Scientist: The target is 6-carboxy-5,6,7,8-tetrahydropterin synthase from Actinomycetota.

Target sequence: MGKYSIRVEKDYLKFSAAHFLIFSEKCERLHGHNYAVSVELEGELDETGYVFDFIVLKEFAEQHCNKLDHRTLIPSKNKNIEIVETNGSVEVKFRDKRFVFPESDVLILPIKNCTAELLASYLCQKVKEDLDDIGITNITSIKVGVEESPGQAAYYIEEIG

Starting minibinder: GGSSERAERRRFIAMLALRLMRDLMDRFGKGDDDEAELRDYIRRRPSSFEALLAAASKNVDTLTEEERREFERKAARVDRIRAELAQ

Predicted complex (target, then binder):
Amino acid sequence: MGKYSIRVEKDYLKFSAAHFLIFSEKCERLHGHNYAVSVELEGELDETGYVFDFIVLKEFAEQHCNKLDHRTLIPSKNKNIEIVETNGSVEVKFRDKRFVFPESDVLILPIKNCTAELLASYLCQKVKEDLDDIGITNITSIKVGVEESPGQAAYYIEEIG
Amino acid sequence: GGSSERAERRRFIAMLALRLMRDLMDRFGKGDDDEAELRDYIRRRPSSFEALLAAASKNVDTLTEEERREFERKAARVDRIRAELAQ
């Protein structure tokens, strides 16, 4: 039984962000990547033979990338860090290590770590919310890819229904 | 938290529709009476584009006054084209 899908990717679905991974025993030094993103929707055809409008999907994905762009990403669900938000600043503490950022430079994400895998699942959830918000019912799966460097991509797949 | 996040999502949808309409009209809607490319886009993409516009119309209260006026003007242009195509 065949399946239909569409994909938008790469040259315009990008964001540059800084992060540091946190483990129970170690917190990385701050560093960044130029991420490339792909979004693939699998689903049934509408009355005109389309799975979904490429231009609309591109806009969804691009706007989510834009929100991540030029931010330091902080994983609020990581149990090894303390995040303290003060007027105008965000402090992140791991044992004796401290980072302090302007609030406007930071994006706090509800994920356990800012790995490519968890960024893929985060973006997948955002796209799923967008489809739900506009009442789309013919999509059966969403696949998001997040590439940290050429040839190194993580994927997350959400099955719907 | 949940009401602030919901408000952000509502505005995201409204602004995305507005940005999409701007882009389409900048690309395809130049010229006074020559809307052939815009009409062609609207003709080919009825479901997901229509779904976005319908959802966004429910969220225009999240827009500034200037954004809302622009949204309404552009949406009216799309609606006129849809009506012409339905004949």
């Amino acid at each position: 039984m065949g399946k239909y899908s569409i994909r938008v990717e790469k040259d315009y679905l990008k964001f540059s962000a800084a992060h540091f991974l946190i483990f129970s025993e170690k917190c990385e030094r701050l560093h960044g990547h130029n991420y490339a993103v792909s979004v693939e929707l699998e689903g049934e055809l509408d009355e005109t033979g389309y799975v979904f409008d490429f231009i609309v999907l591109k806009e969804f994905a691009e706007q989510h990338c834009n929100k991540l762009d030029h931010r330091t990403l902080i994983p609020s669900k990581n149990k090894n860090i303390e995040i303290v938000e003060t007027n105008g600043s965000v402090e992140v503490k791991f044992r004796d290590k401290r980072f302090v950022f302007p609030e406007s430079d930071v994006l706090i994400l509800p994920i356990k770590n800012c790995t490519a895998e968890l960024l893929a699942s985060y973006l997948c959830q955002k796209v799923k919310e967008d489809l739900d918000d506009i009442g789309i019912t013919n999509i059966t799966s969403i696949k998001v890819g997040v590439e940290e460097s050429p040839g190194q991509a993580a994927y997350y797949i959400e099955e719907i229904g | 938290g949940g009401s602030s996040e919901r408000a952000e999502r509502r505005r995201f949808i409204a602004m995305l529709a507005l940005r999409l309409m701007r882009d389409l009209m900048d690309r395809f809607g130049k010229g006074d009476d020559d809307e052939a490319e815009l009409r062609d886009y609207i003709r080919r993409r009825p479901s997901s584009f229509e779904a976005l516009l319908a959802a966004a119309s429910k969220n225009v209260d999240t827009l500034t006054e200037e954004e809302r006026r622009e949204f309404e003007r552009k949406a009216a242009r799309v609606d006129r084209i849809r009506a012409e195509l339905a004949q």

Colleague: All the structures and outcomes here are computed predictions, with no binding measurements behind them.

Scientist: The first step is Leu16Arg, in the binder's first helix. The leucine lies against the target's Glu59, Phe60 and Gln63. What happens?

Colleague: The modelled interaction gets weaker. Arginine hydrogen-bonds to the target's Gln63 and forms a salt bridge with its Asp130, but binder Phe12 loses touch with that aspartate. A long, charged side chain may fit poorly beside the target's nonpolar Phe60.

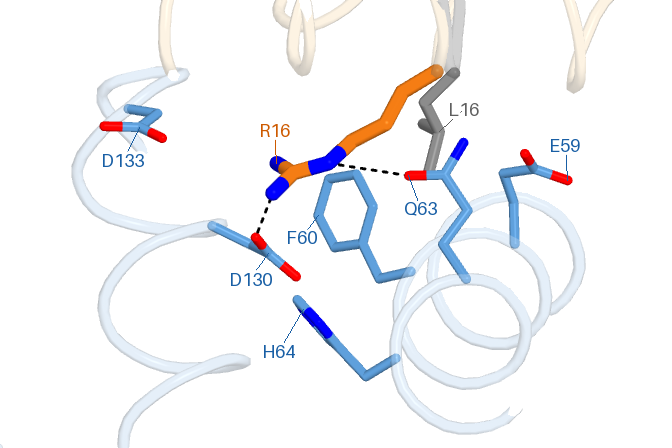
Leu16Arg near target Glu59, Phe60, Gln63 and Asp130, with the old side chain gray, the new one orange and target residues blue. Dashes in these pictures mark polar contacts in a single prediction; the description keeps to bonds found in a majority of the models.

Scientist: And Ser48Lys, in the third helix? Serine touches the target's Phe52 and hydrogen-bonds to the backbone of its Asp53.

Colleague: That weakens the modelled interaction. Lysine pairs with the target's Asp46, but the backbone hydrogen bond disappears. An exposed salt bridge probably cannot replace a short, well-placed hydroxyl.

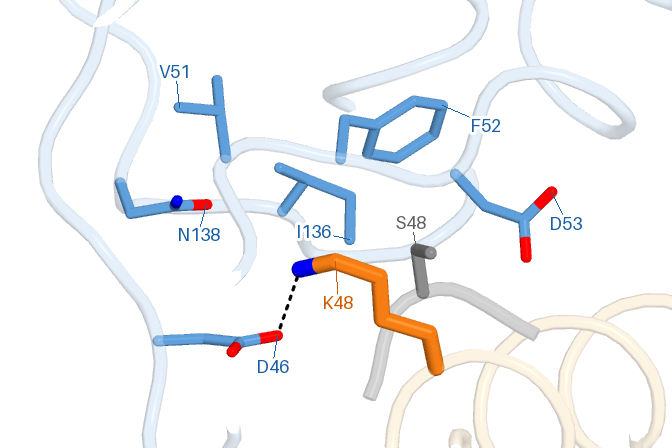
Ser48Lys beside target Asp46, Phe52 and Asp53.

Scientist: In the first helix, Arg9 rests on the target's Glu129 and forms a salt bridge with its Asp133. What does Arg9Leu do?

Colleague: The modelled interaction comes out weaker. Leucine only grazes Asp133, and binder Phe12 loses contact with the target's His64, Lys67 and Asp130. A greasy side chain may be unwelcome beside acidic residues.

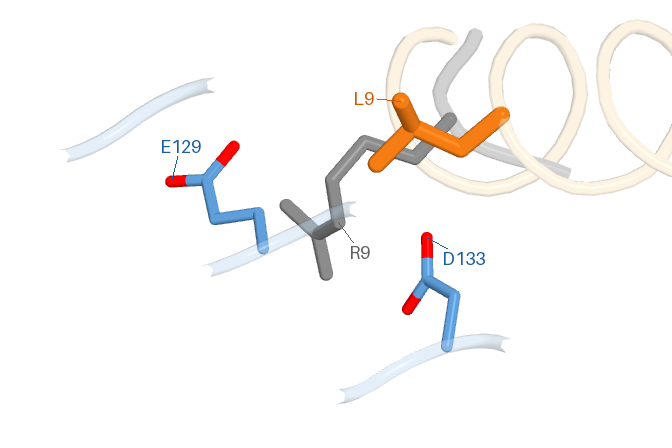
Arg9Leu with target Glu129 and Asp133.

Scientist: Next is Ile13Gln/Arg45Tyr. Ile13 sits against the target's Asp133 and Ile134, while Arg45, in a binder loop, has no consistent partner.

Colleague: The modelled interaction is weaker, and the binder's placement is too uncertain to read contacts. Making a hydrophobic contact polar could be costly, but either mutation might be responsible.

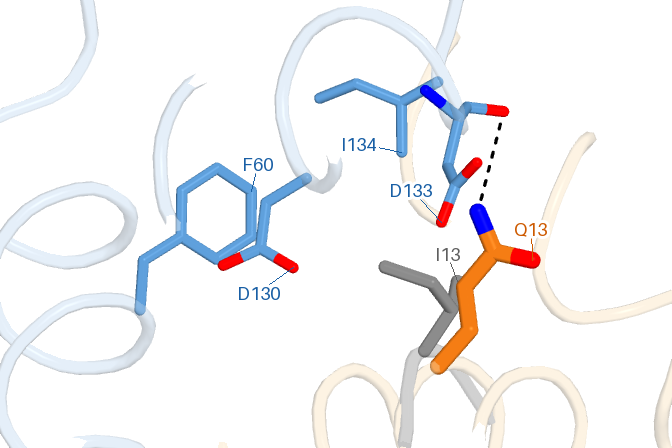
Ile13Gln near target Phe60, Asp133 and Ile134.

Scientist: What about Leu52Trp? That third-helix leucine also touches the target's Ile134.

Colleague: Here too the modelled interaction weakens, with no reliable placement of the binder. Tryptophan may simply be too large for the space.

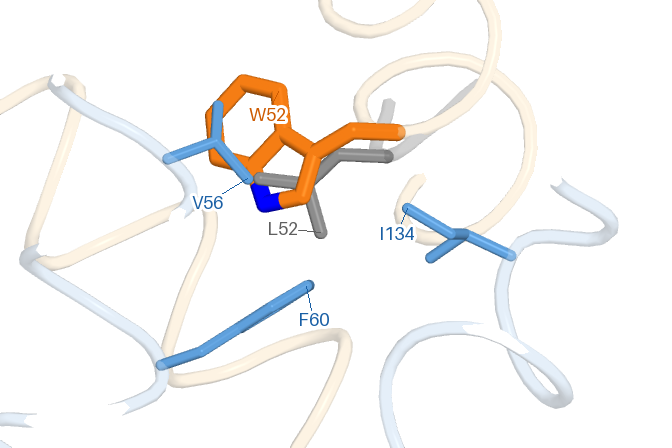
Leu52Trp among target Val56, Phe60 and Ile134.

Scientist: Arg9Gly removes the side chain that meets the target's Glu129 and Asp133. How does it fare?

Colleague: The modelled interaction is about the same, so the starting design remains the current lead. Glycine has no lasting contact, which suggests the salt bridge is dispensable. The surrounding changes match those with leucine, including a new salt bridge from binder Arg19 to target Glu59, so they don't explain the different outcomes.

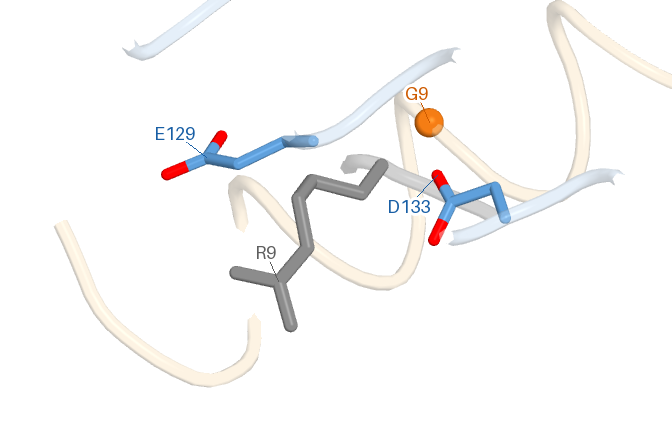
Arg9Gly with target Glu129 and Asp133.

Scientist: Then Ala51Gln, in the third helix, where alanine just brushes the target's Ile134 and Ile136?

Colleague: The modelled interaction gets stronger, and this becomes the current lead. Glutamine lies along the target's Ile136 and hydrogen-bonds to the backbone of its Gly135. Binder Pro46 also meets the target's Tyr50 and Phe52, though binder Tyr41 lets go of its Asp53. The longer, neutral side chain probably helps by reaching a loop that alanine can hardly touch.

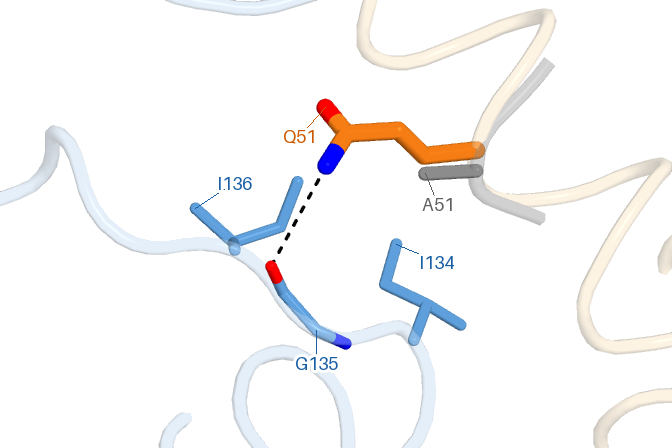
Ala51Gln beside target Ile134, Gly135 and Ile136.

Scientist: Does Arg27His matter? This first-helix arginine has no regular contact with the target.

Colleague: It leaves the modelled interaction essentially unchanged and isn't kept. Histidine finds no partner either, as suits a position outside the interface.

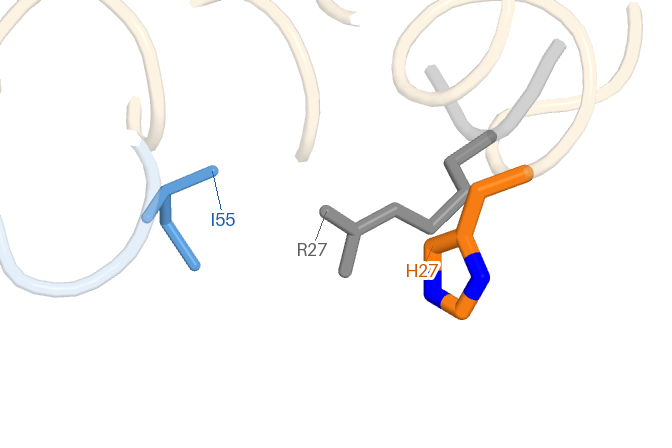
Arg27His with target Ile55.

Scientist: Now Phe12Ala, in the first helix. In the current lead, the ring contacts the target's Phe60, Gln63, His64 and Asp130.

Colleague: There is little change in the modelled interaction, and phenylalanine stays. Alanine hardly reaches the target's Gln63. Meanwhile, binder Arg19 pairs with target Glu59, and the backbone of binder Arg44 hydrogen-bonds to target Tyr50. Those gains might offset the missing ring.

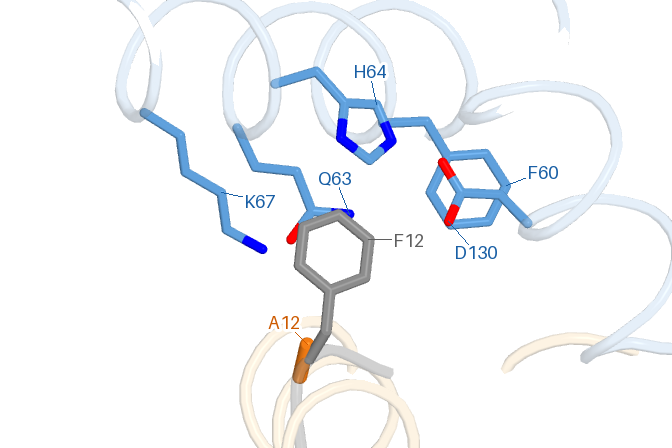
Phe12Ala near target Phe60, Gln63, His64 and Asp130.

Scientist: What about Phe12Tyr/Gln51Leu? That changes the same ring, along with the glutamine bonded to the target's Gly135 backbone.

Colleague: Together they make the modelled interaction weaker. Tyrosine hydrogen-bonds to the target's His64 and Asp130. Leucine still touches its Ile136 but cannot bond to the backbone, and binder Ile13 loses the target's Phe60 and Ile134. The losses may outweigh the new bonds, though neither mutation can be singled out.

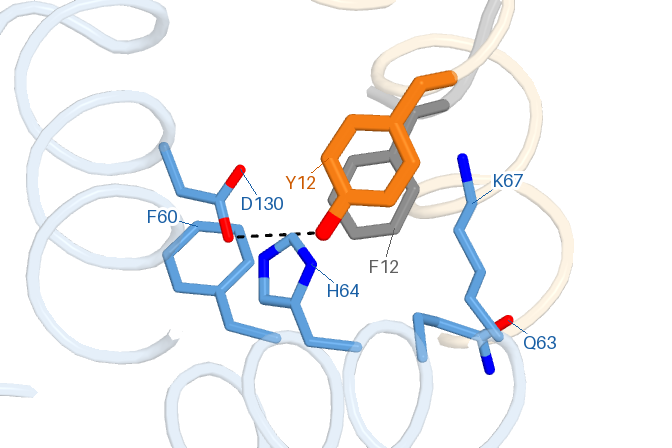
Phe12Tyr near target Phe60, Gln63, His64 and Asp130.

Scientist: And Phe12Leu alone, replacing the ring that lies against the target's Phe60 and His64?

Colleague: A weaker modelled interaction results. Leucine only skims the target's Gln63 and Lys67. The shifts elsewhere are the same as with alanine, so the contacts don't explain why leucine does worse.

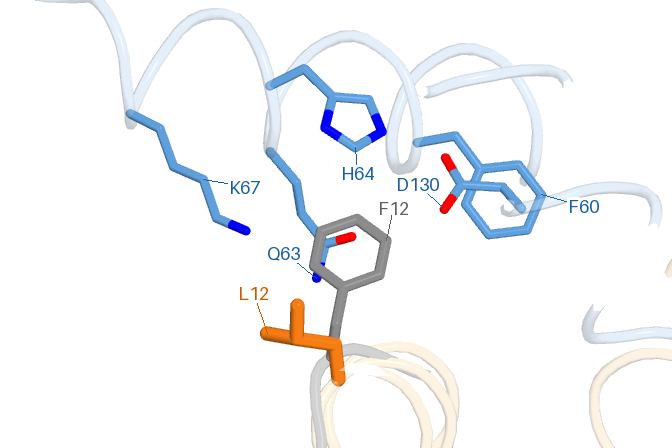
Phe12Leu near target Phe60, Gln63, His64 and Lys67.

Scientist: Next comes Arg9Asp/Arg45His. In the current lead, Arg9 forms a salt bridge with the target's Asp133, and Arg45 with its Asp53.

Colleague: The pair weakens the modelled interaction. Aspartate finds the target's Lys67, and histidine rests on its Tyr50 and Asp53, but both original bridges go. Removing positive charge and adding negative charge may suit this acidic surface poorly, although each mutation's share is unclear.

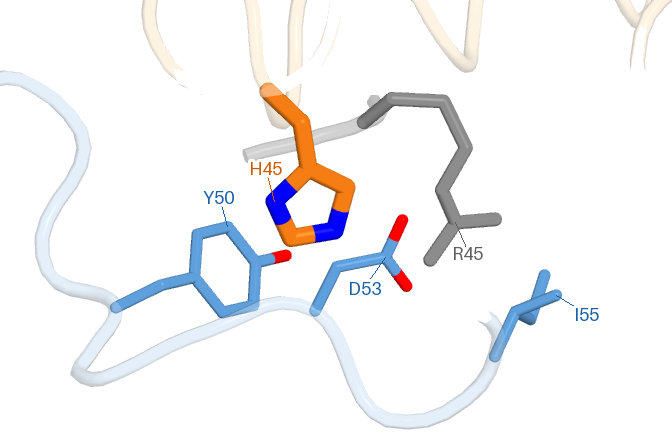
Arg45His beside target Tyr50, Asp53 and Ile55.

Scientist: How about Ser3Gly/Ala54Glu, in the first and third helices? Neither residue keeps any contact with the target.

Colleague: The modelled interaction strengthens, and both mutations join Gln51 in the current lead. The new residues stay clear of the target too, while binder Arg19 gains a salt bridge to its Glu59. Any effect seems indirect, and I can't credit either mutation alone.

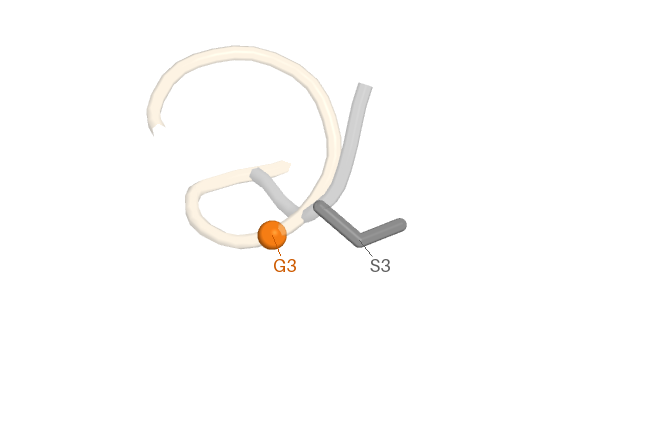
Ser3Gly, with no target residue near enough to be drawn.

Scientist: What does Gln51Arg do? Glutamine holds the target's Gly135 backbone and Ile136.

Colleague: The modelled interaction gets far weaker. Arginine keeps both contacts, yet elsewhere the binder loses the Arg19 bridge to target Glu59, the Arg45 bridge to target Asp53, and Leu20's contact with target Val56. Its extra length or charge may shift the binder, so the hydrogen bond alone appears insufficient.

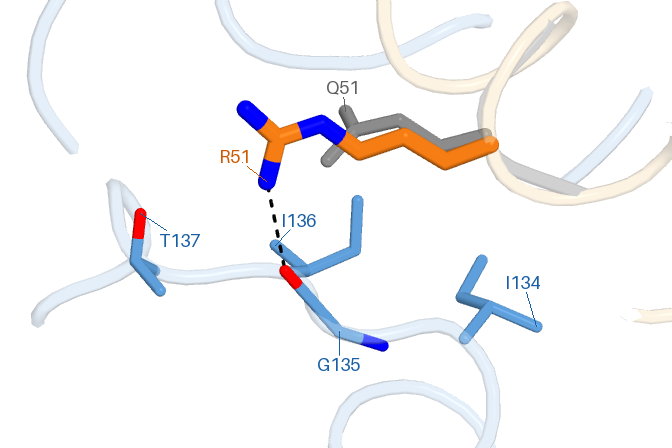
Gln51Arg beside target Ile134, Gly135 and Ile136.

Scientist: Ser47 begins the third helix and hydrogen-bonds to the target's Asp46 through both side chain and backbone. What about Ser47Pro?

Colleague: With proline, the modelled interaction is weaker. It still touches Asp46, but has neither a hydroxyl nor a backbone NH to donate. Losing those bonds is the likely cause.

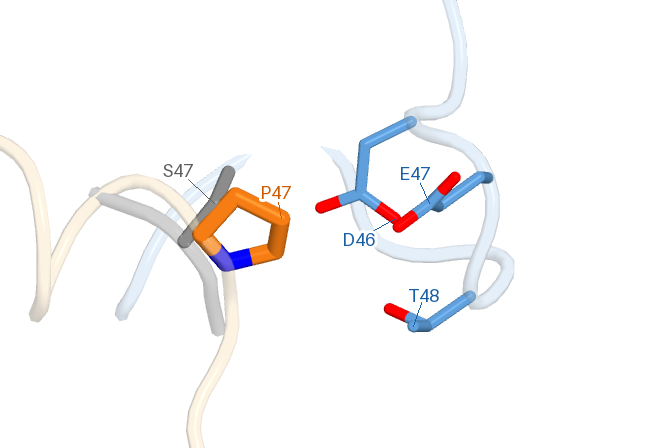
Ser47Pro beside target Asp46, Glu47 and Thr48.

Scientist: And Leu16Ala? In the current lead, that leucine contacts the target's Glu59 and Phe60.

Colleague: This makes the modelled interaction stronger, and it is kept. Alanine still touches Phe60, binder Leu52 now reaches that ring too, and binder Arg19 settles against the target's Glu59. A small side chain may let the helices sit closer, which also fits arginine's poor showing here.

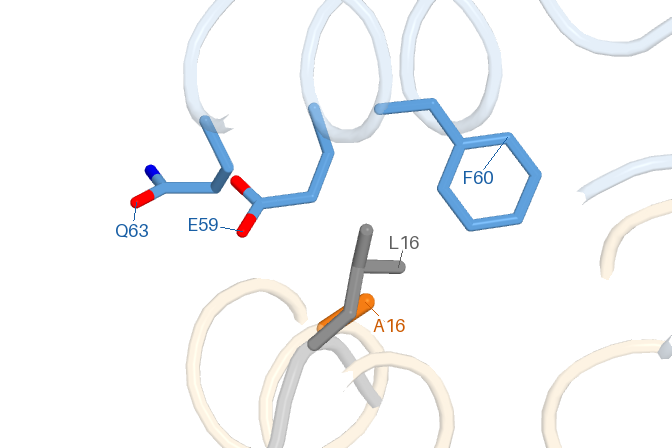
Leu16Ala near target Glu59, Phe60 and Gln63.

Scientist: Which design is best overall?

Colleague: The one carrying Ser3Gly/Leu16Ala/Ala51Gln/Ala54Glu. Its modelled interaction is far stronger than the starting design's, and its interface is predicted with confidence.

Final sequence: GGGSERAERRRFIAMAALRLMRDLMDRFGKGDDDEAELRDYIRRRPSSFEQLLEAASKNVDTLTEEERREFERKAARVDRIRAELAQ

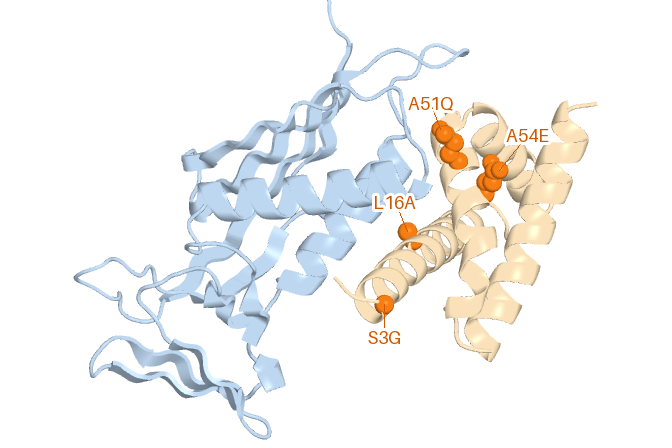
The final complex, with the target pale blue, the binder pale orange and the side chains that differ from the start as orange spheres.

Scientist: So what does this target want from a binder?

Colleague: The predictions favor a closely fitted hydrophobic core. Binder Ile13, Ala16, Leu20, Phe49, Leu52 and Ala55 cover the target's Ile55, Val56, Phe60 and Ile134, with a small side chain preferred at 16. Around that core, they favor neutral hydrogen-bond donors: Ser47 for the target's Asp46, Ser48 for its Asp53 backbone and Gln51 for its Gly135 backbone.

Binder Arg9 and Arg45 complement acidic target residues, though glycine does about as well at 9, as alanine does in place of Phe12. Leucine is disfavored at both 9 and 12. The predictions also argue against tryptophan at 52, proline at 47, and long, positively charged side chains at 16, 48 and 51, even where they offer a new salt bridge.